# A minibinder against a cyclophilin TM1367-like domain

The starting design was a helical minibinder of 80 residues, set with its third and fourth helices against a cyclophilin TM1367-like domain-containing protein from Pseudomonadota. All structures and binding outcomes described here were predicted by computation, and none was measured.

Target sequence: MRKLKISVGKVHLEVELLDTPTADAIYAAAPFESRAATWDGEVYFTIPVKAEREADARAVVELGELAYRVEGEAVVIAFAPTPASVGDEIRLAAPENIWAKGPVEPHAMLKIEPGELVKVEPVSA

Starting binder sequence: NESRADRREIIKLLRQVLEALEEEDKDRAKDLIEEALSIAKDPKTKKVVQQLLNFSQVNGYEGSAKEQIAKKIEKWLASQ

The predicted pose of the binder on its target:
Amino acid sequence: MRKLKISVGKVHLEVELLDTPTADAIYAAAPFESRAATWDGEVYFTIPVKAEREADARAVVELGELAYRVEGEAVVIAFAPTPASVGDEIRLAAPENIWAKGPVEPHAMLKIEPGELVKVEPVSA
Amino acid sequence: NESRADRREIIKLLRQVLEALEEEDKDRAKDLIEEALSIAKDPKTKKVVQQLLNFSQVNGYEGSAKEQIAKKIEKWLASQ
């Protein structure tokens, strides 16, 4: 099972990659750095990966699912309702490729400030 | 610290962003957000305007992104 460590400032997250073309591309590109941005209910950052929207892309996600936003070439970690949400659902701006899962903790996500350094690294020896 | 005149100008600029979004004028929307950022001094206001700029640069100004940007601006305006 392929794993990546995502660090956003002091927040660390180890994610397990799904078997998808987007996950393949992100894994092949790692390691890389980025800078975090925040929005209501999400942390996102651009990555050096171009990928096409996948047939099973979803707009509504479960806590712990990591998305790739094709239009922004960005990883999205949604952890709470967004301006697009109805009720308590976690809804993204558009259908996005789900590529990994990890133990996303909303209170930790809320502490992330815009501009914090993002590192994405393989978990290996 | 922001003056009352500066705050009124930021409010005016963000209302104009809503107009620009309605007219599908993304260049104007971007310019208006950048102008609001240039005069914002209150940390909370700066954060909101910076979030608008970052979000729009990554996600654009159309479709669901347009709706989210508008809702964020409307929420901020209502709190003023």
């Amino acid at each position: 099972m392929r794993k990546l460590k995502i660090s956003v400032g002091k927040v660390h997250l180890e994610v397990e990659l799904l078997d998808t073309p987007t996950a393949d591309a992100i894994y092949a590109a790692a390691p890389f750095e980025s800078r975090a941005a925040t929005w209501d209910g999400e942390v996102y950052f651009t990555i050096p990966v171009k990928a096409e929207r996948e047939a099973d892309a979803r707009a509504v996600v479960e806590l712990g699912e990591l998305a790739y936003r094709v239009e922004g070439e960005a990883v999205v970690i949604a952890f709470a309702p967004t301006p697009a949400s109805v009720g308590d659902e976690i809804r993204l701006a558009a259908p996005e490729n789900i590529w990994a899962k990890g133990p996303v903790e909303p209170h930790a996500m809320l502490k992330i400030e815009p501009g914090e350094l993002v590192k994405v690294e393989p978990v290996s020896a | 610290n922001e003056s009352r005149a500066d705050r009124r100008e930021i409010i005016k600029l963000l209302r104009q962003v809503l107009e620009a979004l309605e007219e599908e004028d993304k260049d104007r929307a971007k310019d208006l957000i950048e102008e609001a950022l240039s005069i914002a001094k209150d940390p909370k206001t700066k954060k909101v305007v910076q979030q608008l700029l970052n979000f729009s640069q990554v996600n654009g100004y159309e479709g669901s992104a347009k709706e989210q940007i508008a809702k964020k601006i409307e929420k901020w305006l209502a709190s003023q």

On helix 3, the binder's Q51, L52 and F55 gathered around target W39, while F55 and V58 lay against target Y44. Binder K47 formed a salt bridge with target E113, and Q51 and N59 made hydrogen bonds to target T38 and R69, respectively. From helix 4, Q68 hydrogen-bonded to target W39 and K72 paired with target D40, while S64 and K71 reached the target's loop residues A93 and P83.

## Helix 3 at target Y44, and helix 1

Relative to the parent sequence, the best design so far and at this point the starting one, F55->M was predicted to bind far worse. The phenylalanine had rested against target W39 and Y44, with a backbone hydrogen bond to Y44. With methionine, the binder could not be placed reliably. A flexible side chain probably could not substitute for a flat ring against these aromatic residues.

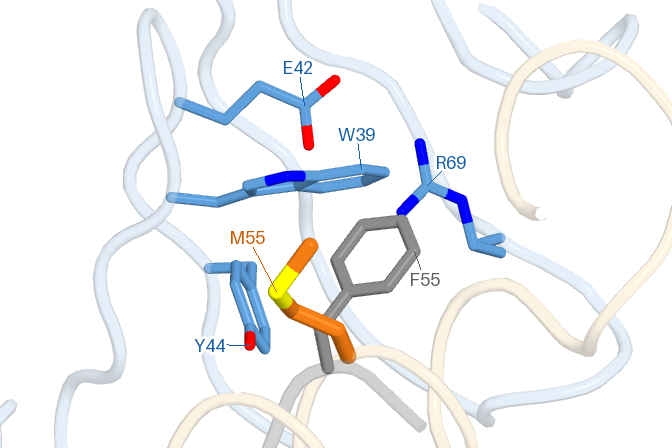
F55->M, with the old side chain in gray, the new one in orange, and target W39, E42, Y44 and R69 in blue. Dashes in these pictures mark polar contacts in a single prediction; only those that persist from model to model count as bonds in the text.

Introducing N54->L into the binder lowered its predicted affinity. The asparagine, on helix 3, had only grazed target Y44. Leucine leaned on target A37 instead, and binder Q68 lost touch with target A84, so the new nonpolar contact may have come at the cost of fit elsewhere.

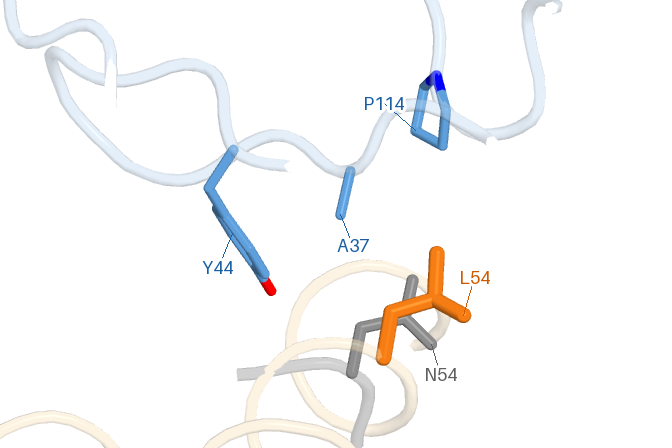
N54->L beside target A37, Y44 and P114.

The modelled result for R8->K was essentially unaltered binding. Neither side chain at this helix 1 position kept up a contact with the target, and the positive charge was preserved. The replacement was not carried forward.

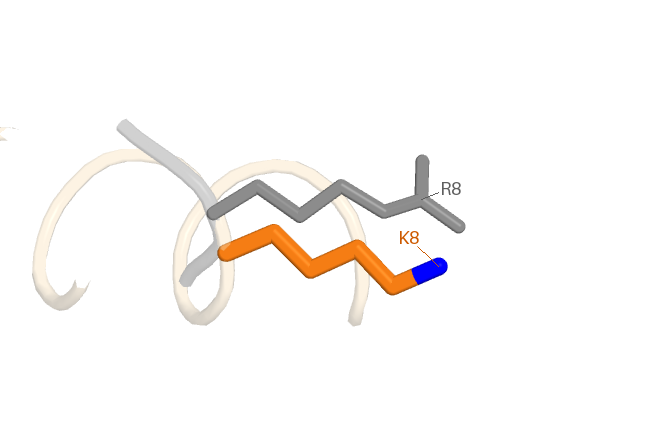
R8->K, with no target residue near enough to be drawn.

## Around target W39

Taken alone, the Q68->W design was expected to bind far less tightly than the parent sequence. Glutamine had hydrogen-bonded to target W39 while fitting against target P83, A84 and A93. The tryptophan design had no dependable binding arrangement, which suggests that its bulky rings did not suit this space.

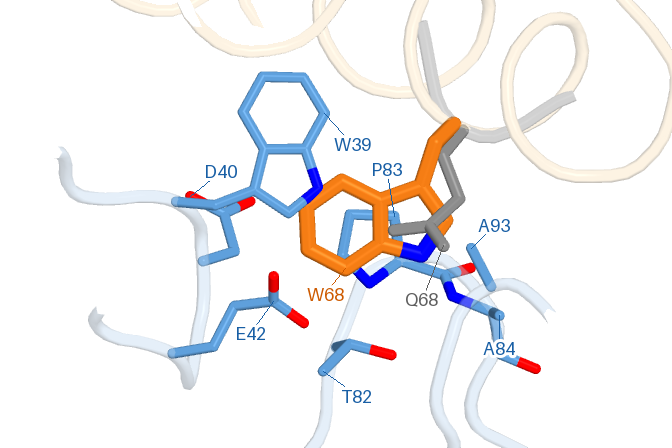
Q68->W laid onto the earlier design's pose, among target residues including W39, P83, A84 and A93.

For the K72->E design, predicted binding deteriorated sharply. Lysine had lain along target W39 and formed a salt bridge with target D40, whereas glutamate left the binder's position uncertain. Reversing the charge probably turned the attraction to D40 into repulsion.

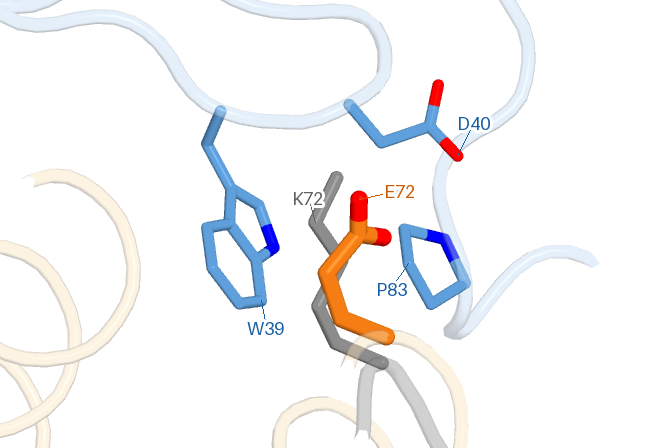
K72->E near target W39, D40 and P83.

Compared with the parent sequence, L52->F was computed to bind much more weakly. Leucine had sat against target W39 from helix 3, and with phenylalanine no trustworthy complex emerged. Both side chains are hydrophobic, so size or shape was the likelier difficulty.

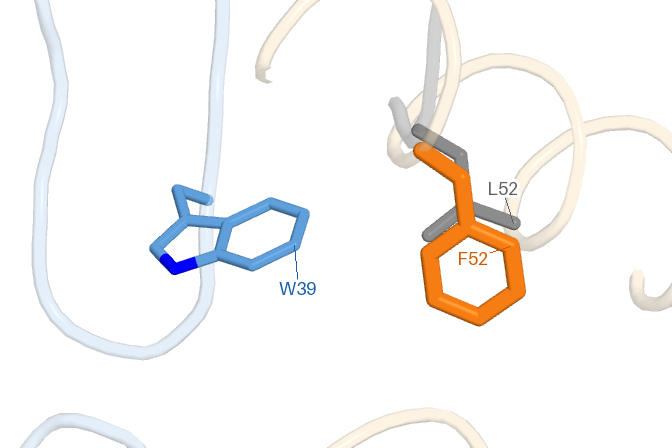
L52->F next to target W39.

Putting Q68->Y into the binder greatly reduced its predicted affinity. As with tryptophan, glutamine's hydrogen bond to target W39 and its loop contacts gave way to an unsettled pose. Together, these designs suggested that the site had little room for a large aromatic residue. The starting design remained the parent sequence.

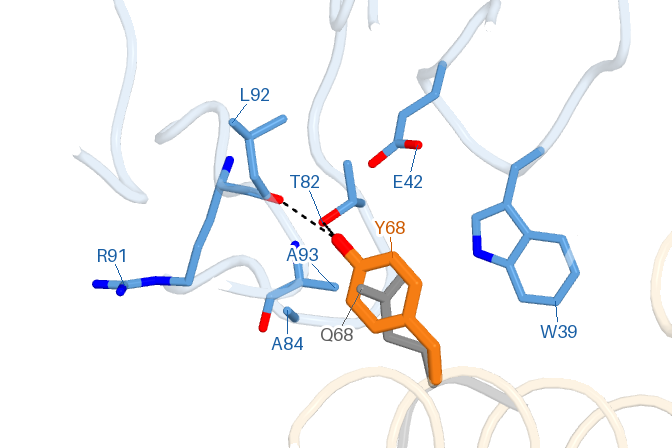
Q68->Y with nearby target residues including W39, E42, A84 and A93.

## The target strands at A37, Y44 and R69, and outlying binder positions

For N59->Y, the prediction was improved binding. Asparagine, on helix 3, had touched and hydrogen-bonded to target R69 alone. Tyrosine spread across target Y44, R69 and A93, made a hydrogen bond to target E42, and had a backbone hydrogen bond with R69. A ring tipped with a hydroxyl appeared well suited to this patch of aromatic and charged residues.

The surroundings also shifted. Binder K47 gained contact with target P114, and binder N54 met target A37 and gained a backbone hydrogen bond to target Y44. Binder F55 and V58 stopped packing against target Y44 and G72, respectively, and binder S64 lost its hydrogen bond to target A93. This design became the parent sequence.

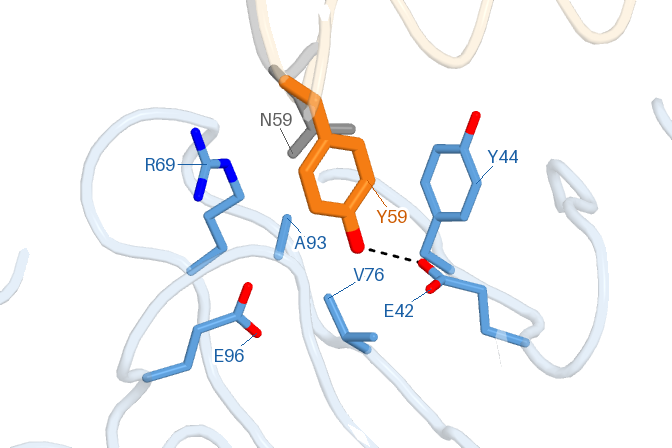
N59->Y among target E42, Y44, R69, V76, A93 and E96.

As a single change to that new parent, N54->D was predicted to bind more tightly, and it was kept. Aspartate retained the contact with target A37 but not the backbone hydrogen bond to target Y44, so the contacts did not explain the gain. Leucine had also reached A37, in the earlier parent, and fared worse, so touching that residue was evidently not sufficient.

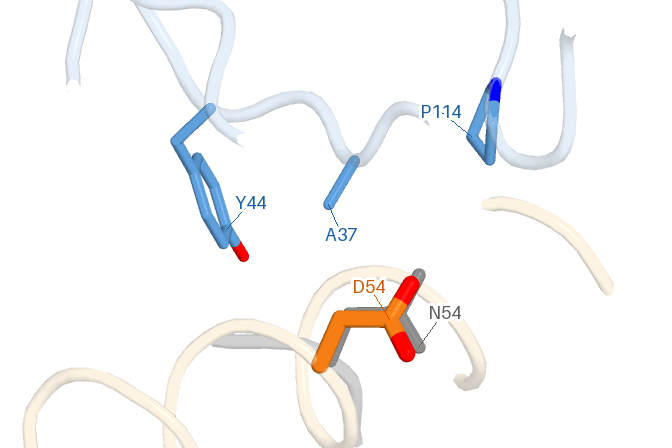
N54->D beside target A37, Y44 and P114.

For the R8->E design, computed binding stayed about the same, and the parent sequence was retained. Glutamate, like arginine and lysine before it, made no lasting contact with the target. That probably explains why a charge reversal was tolerated here on helix 1 but not at binder K72.

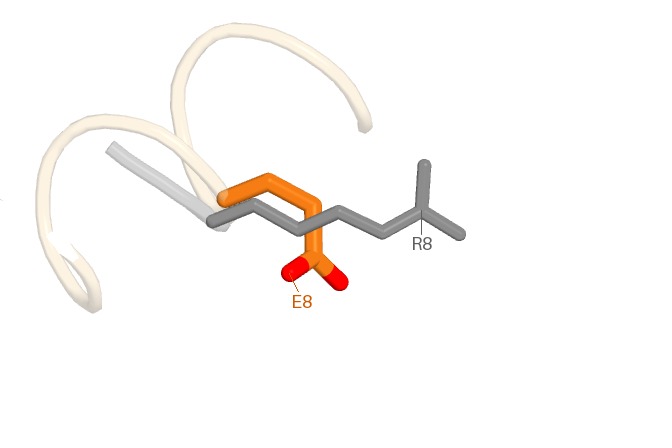
R8->E, with no target residue within drawing distance.

Relative to the parent sequence, V58->E was predicted to bind far worse. Valine, on helix 3, had by now settled against target Y44 and A74. Glutamate kept Y44 and the backbone hydrogen bond to target R69, but exchanged A74 for packing against target R69 and G72. Binder Y59 lost its own backbone bond to R69, although binder Q68 gained contact with target A84. Placing a charge where a small hydrophobic group had fitted probably cost more than the new contacts returned.

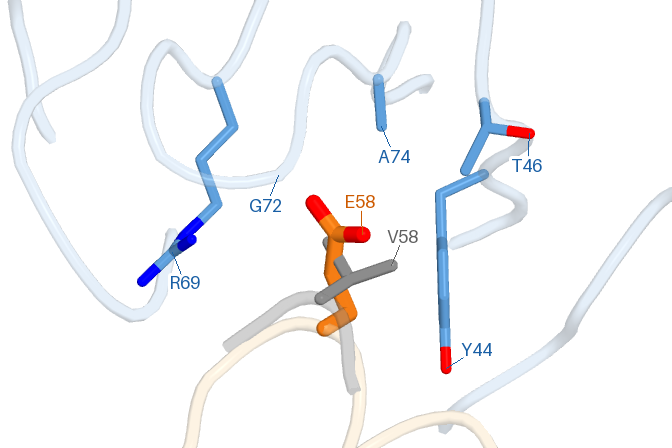
V58->E with target Y44, T46, R69, G72 and A74.

Introducing R15->K left the predicted affinity roughly where it was. This was another conservative exchange on helix 1, with no persistent target contact before or after, and it was not adopted.

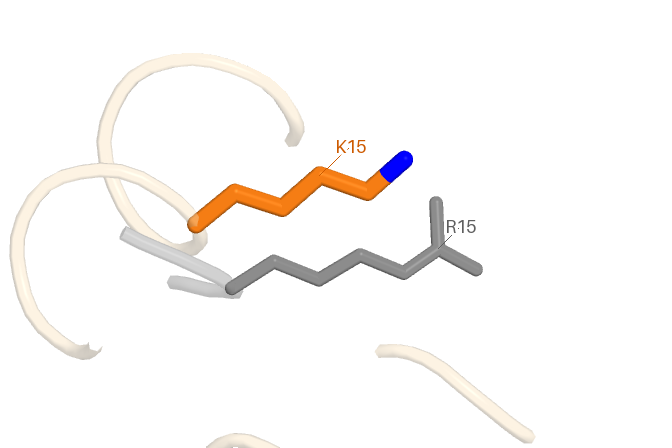
R15->K, with no target residue close enough to show.

The modelled outcome for Y59->N was severely impaired binding. Restoring the original residue, now alongside binder D54, gave up tyrosine's contacts with target E42, Y44 and A93 and left only a glancing touch on target R69. Binder V58 also lost its backbone hydrogen bond to R69. Some starting contacts returned (binder F55 with target Y44, V58 with target G72, and K71 with the backbone of target P83), but they apparently could not compensate, and tyrosine stayed.

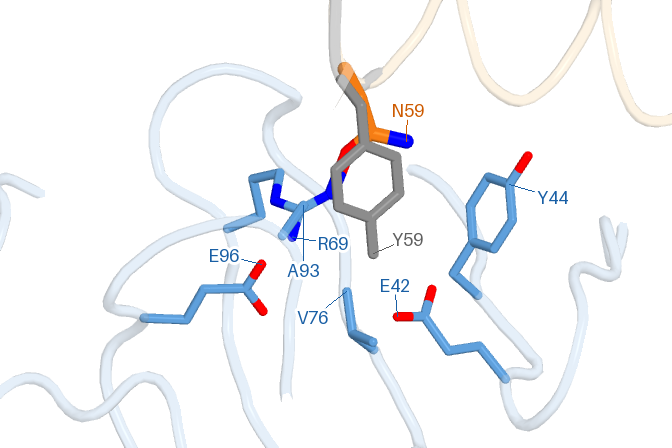
Y59->N among target residues including E42, Y44, R69 and A93.

On its own, S56->G was expected to bind more tightly than the parent sequence. Neither serine nor glycine at this helix 3 position engaged the target consistently, so the contacts offered no explanation. Nor was helix stability an obvious one, since glycine usually weakens a helix. G56 joined D54 and Y59 in the parent sequence.

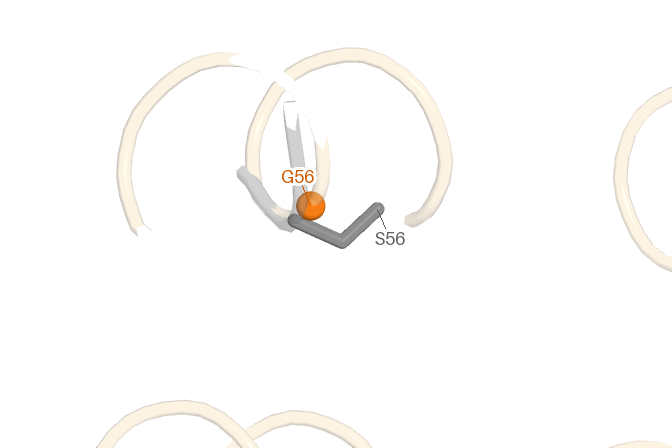
S56->G, with no target residue near enough to appear.

For V58->E, made this time in the parent carrying G56, predicted binding deteriorated greatly. Glutamate formed a salt bridge with target R69, and binder K47 gained packing against target E113. Once more, however, valine's contact with target A74 disappeared, along with the backbone hydrogen bond between binder Y59 and target R69. Even a complementary charge seemed unable to make up for the disturbed fit.

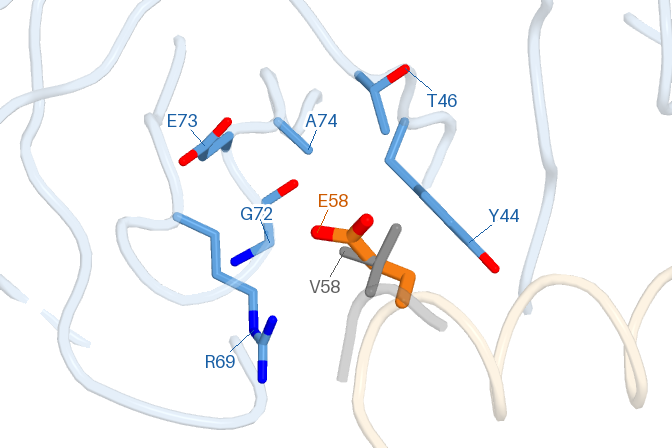
V58->E with target Y44, T46, R69, G72, E73 and A74.

## From target P114 across to W39

Against the parent sequence, Q50->E was computed to bind worse. Both side chains at this helix 3 position merely brushed target P114, while elsewhere binder V58 lost contact with target A74. An added negative charge may have been unwelcome near target E113, but no direct contact established that.

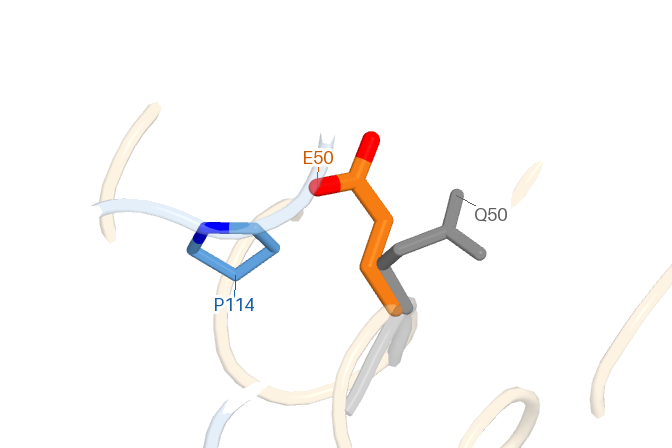
Q50->E near target P114.

Introducing Y59->N into the parent carrying G56 lowered its predicted affinity. Asparagine hydrogen-bonded to target R69 but lacked tyrosine's reach to target E42, Y44 and A93. Binder V58 moved from target A74 to T46 and G72 and lost its backbone bond to target R69, while binder Q68 came away from target P83. The penalty was milder than for the earlier reversal, perhaps because asparagine found a hydrogen bond this time.

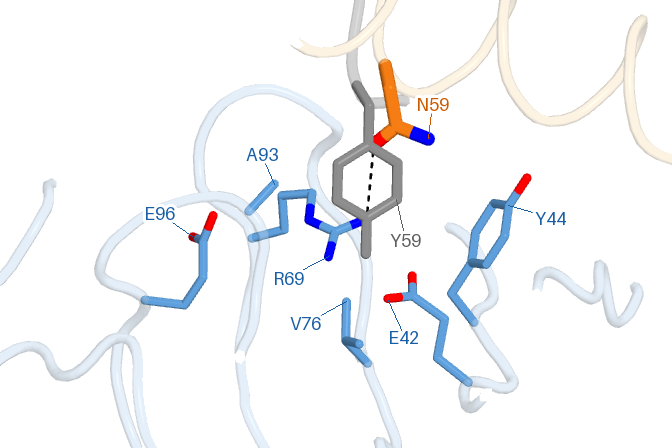
Y59->N with target E42, Y44, R69, V76, A93 and E96.

The prediction for F55->I was greatly impaired binding. In place of phenylalanine's contacts with target W39 and Y44, there was no convincing placement of the binder. Isoleucine and methionine are both hydrophobic and both fared badly, which pointed to a need for the aromatic ring's size and shape.

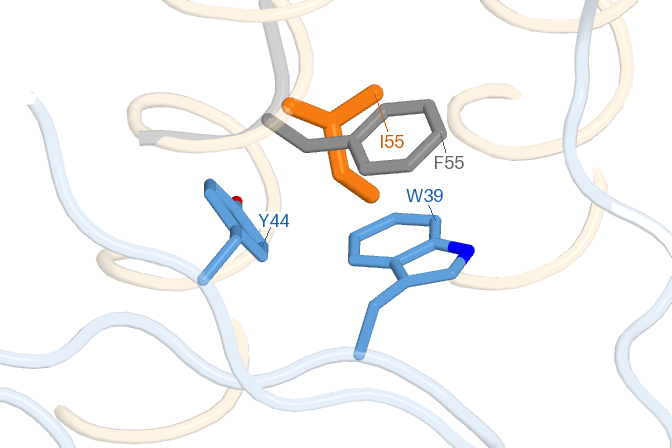
F55->I laid onto the earlier design's pose, beside target W39 and Y44.

Taken alone, the Q68->I design was predicted to bind less tightly than the parent sequence. Isoleucine preserved glutamine's packing against target W39 and P83 but could not make the hydrogen bond to W39. It was less damaging than the aromatic replacements in the starting design, suggesting that this helix 4 position depended on both modest size and a suitably placed polar group.

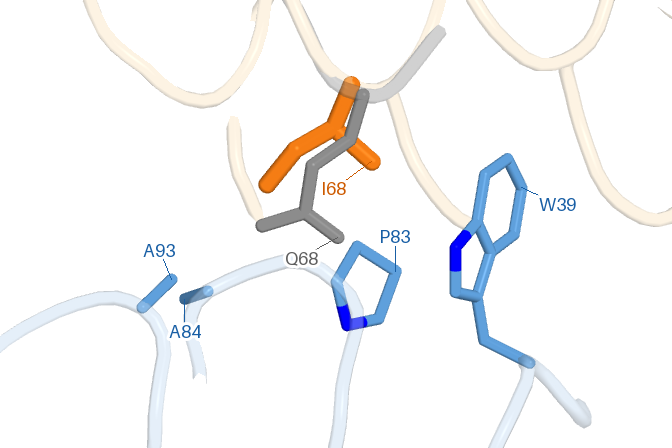
Q68->I among target W39, P83, A84 and A93.

## The interface as a whole

The best design overall carried N54->D/S56->G/N59->Y. It was predicted to bind far better than the starting design, and its interface was modelled with confidence.

Final binder sequence: NESRADRREIIKLLRQVLEALEEEDKDRAKDLIEEALSIAKDPKTKKVVQQLLDFGQVYGYEGSAKEQIAKKIEKWLASQ

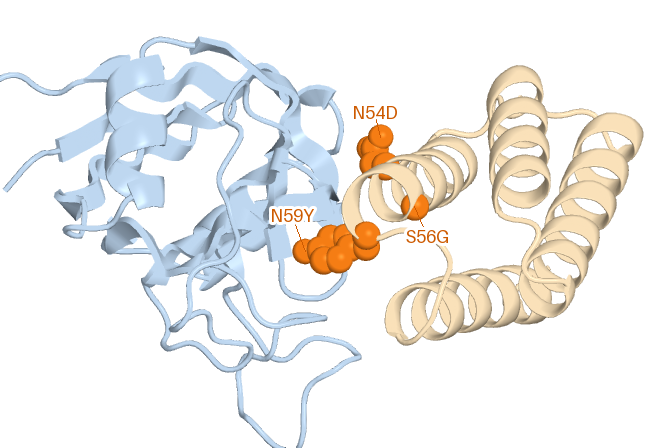
The whole final complex, with the target in pale blue, the binder in pale orange, and the side chains that differ from the start as orange spheres.

The predictions favored a binder that closely surrounded target W39, with phenylalanine at binder position 55, leucine at 52, a hydrogen-bonding glutamine at 68, and a lysine at 72 that also paired with target D40. Around target Y44 and R69, they favored a compact valine at binder position 58 and a tyrosine at 59 that reached target E42. Aspartate at 54 and glycine at 56 helped for reasons the contacts left unclear. Binder K47 and Q51 still bonded to target E113 and T38 in the final design, though neither was ever replaced, and the changes at binder positions 8 and 15 made little difference.

The predictions argued against aromatic bulk at binder positions 52 and 68, giving up the ring at 55 or 59, leucine at 54, isoleucine at 68, and glutamate at 50, 58 or 72. Above all, they favored preserving the close fit around target W39 while extending aromatic packing and hydrogen bonding toward target E42, Y44 and R69.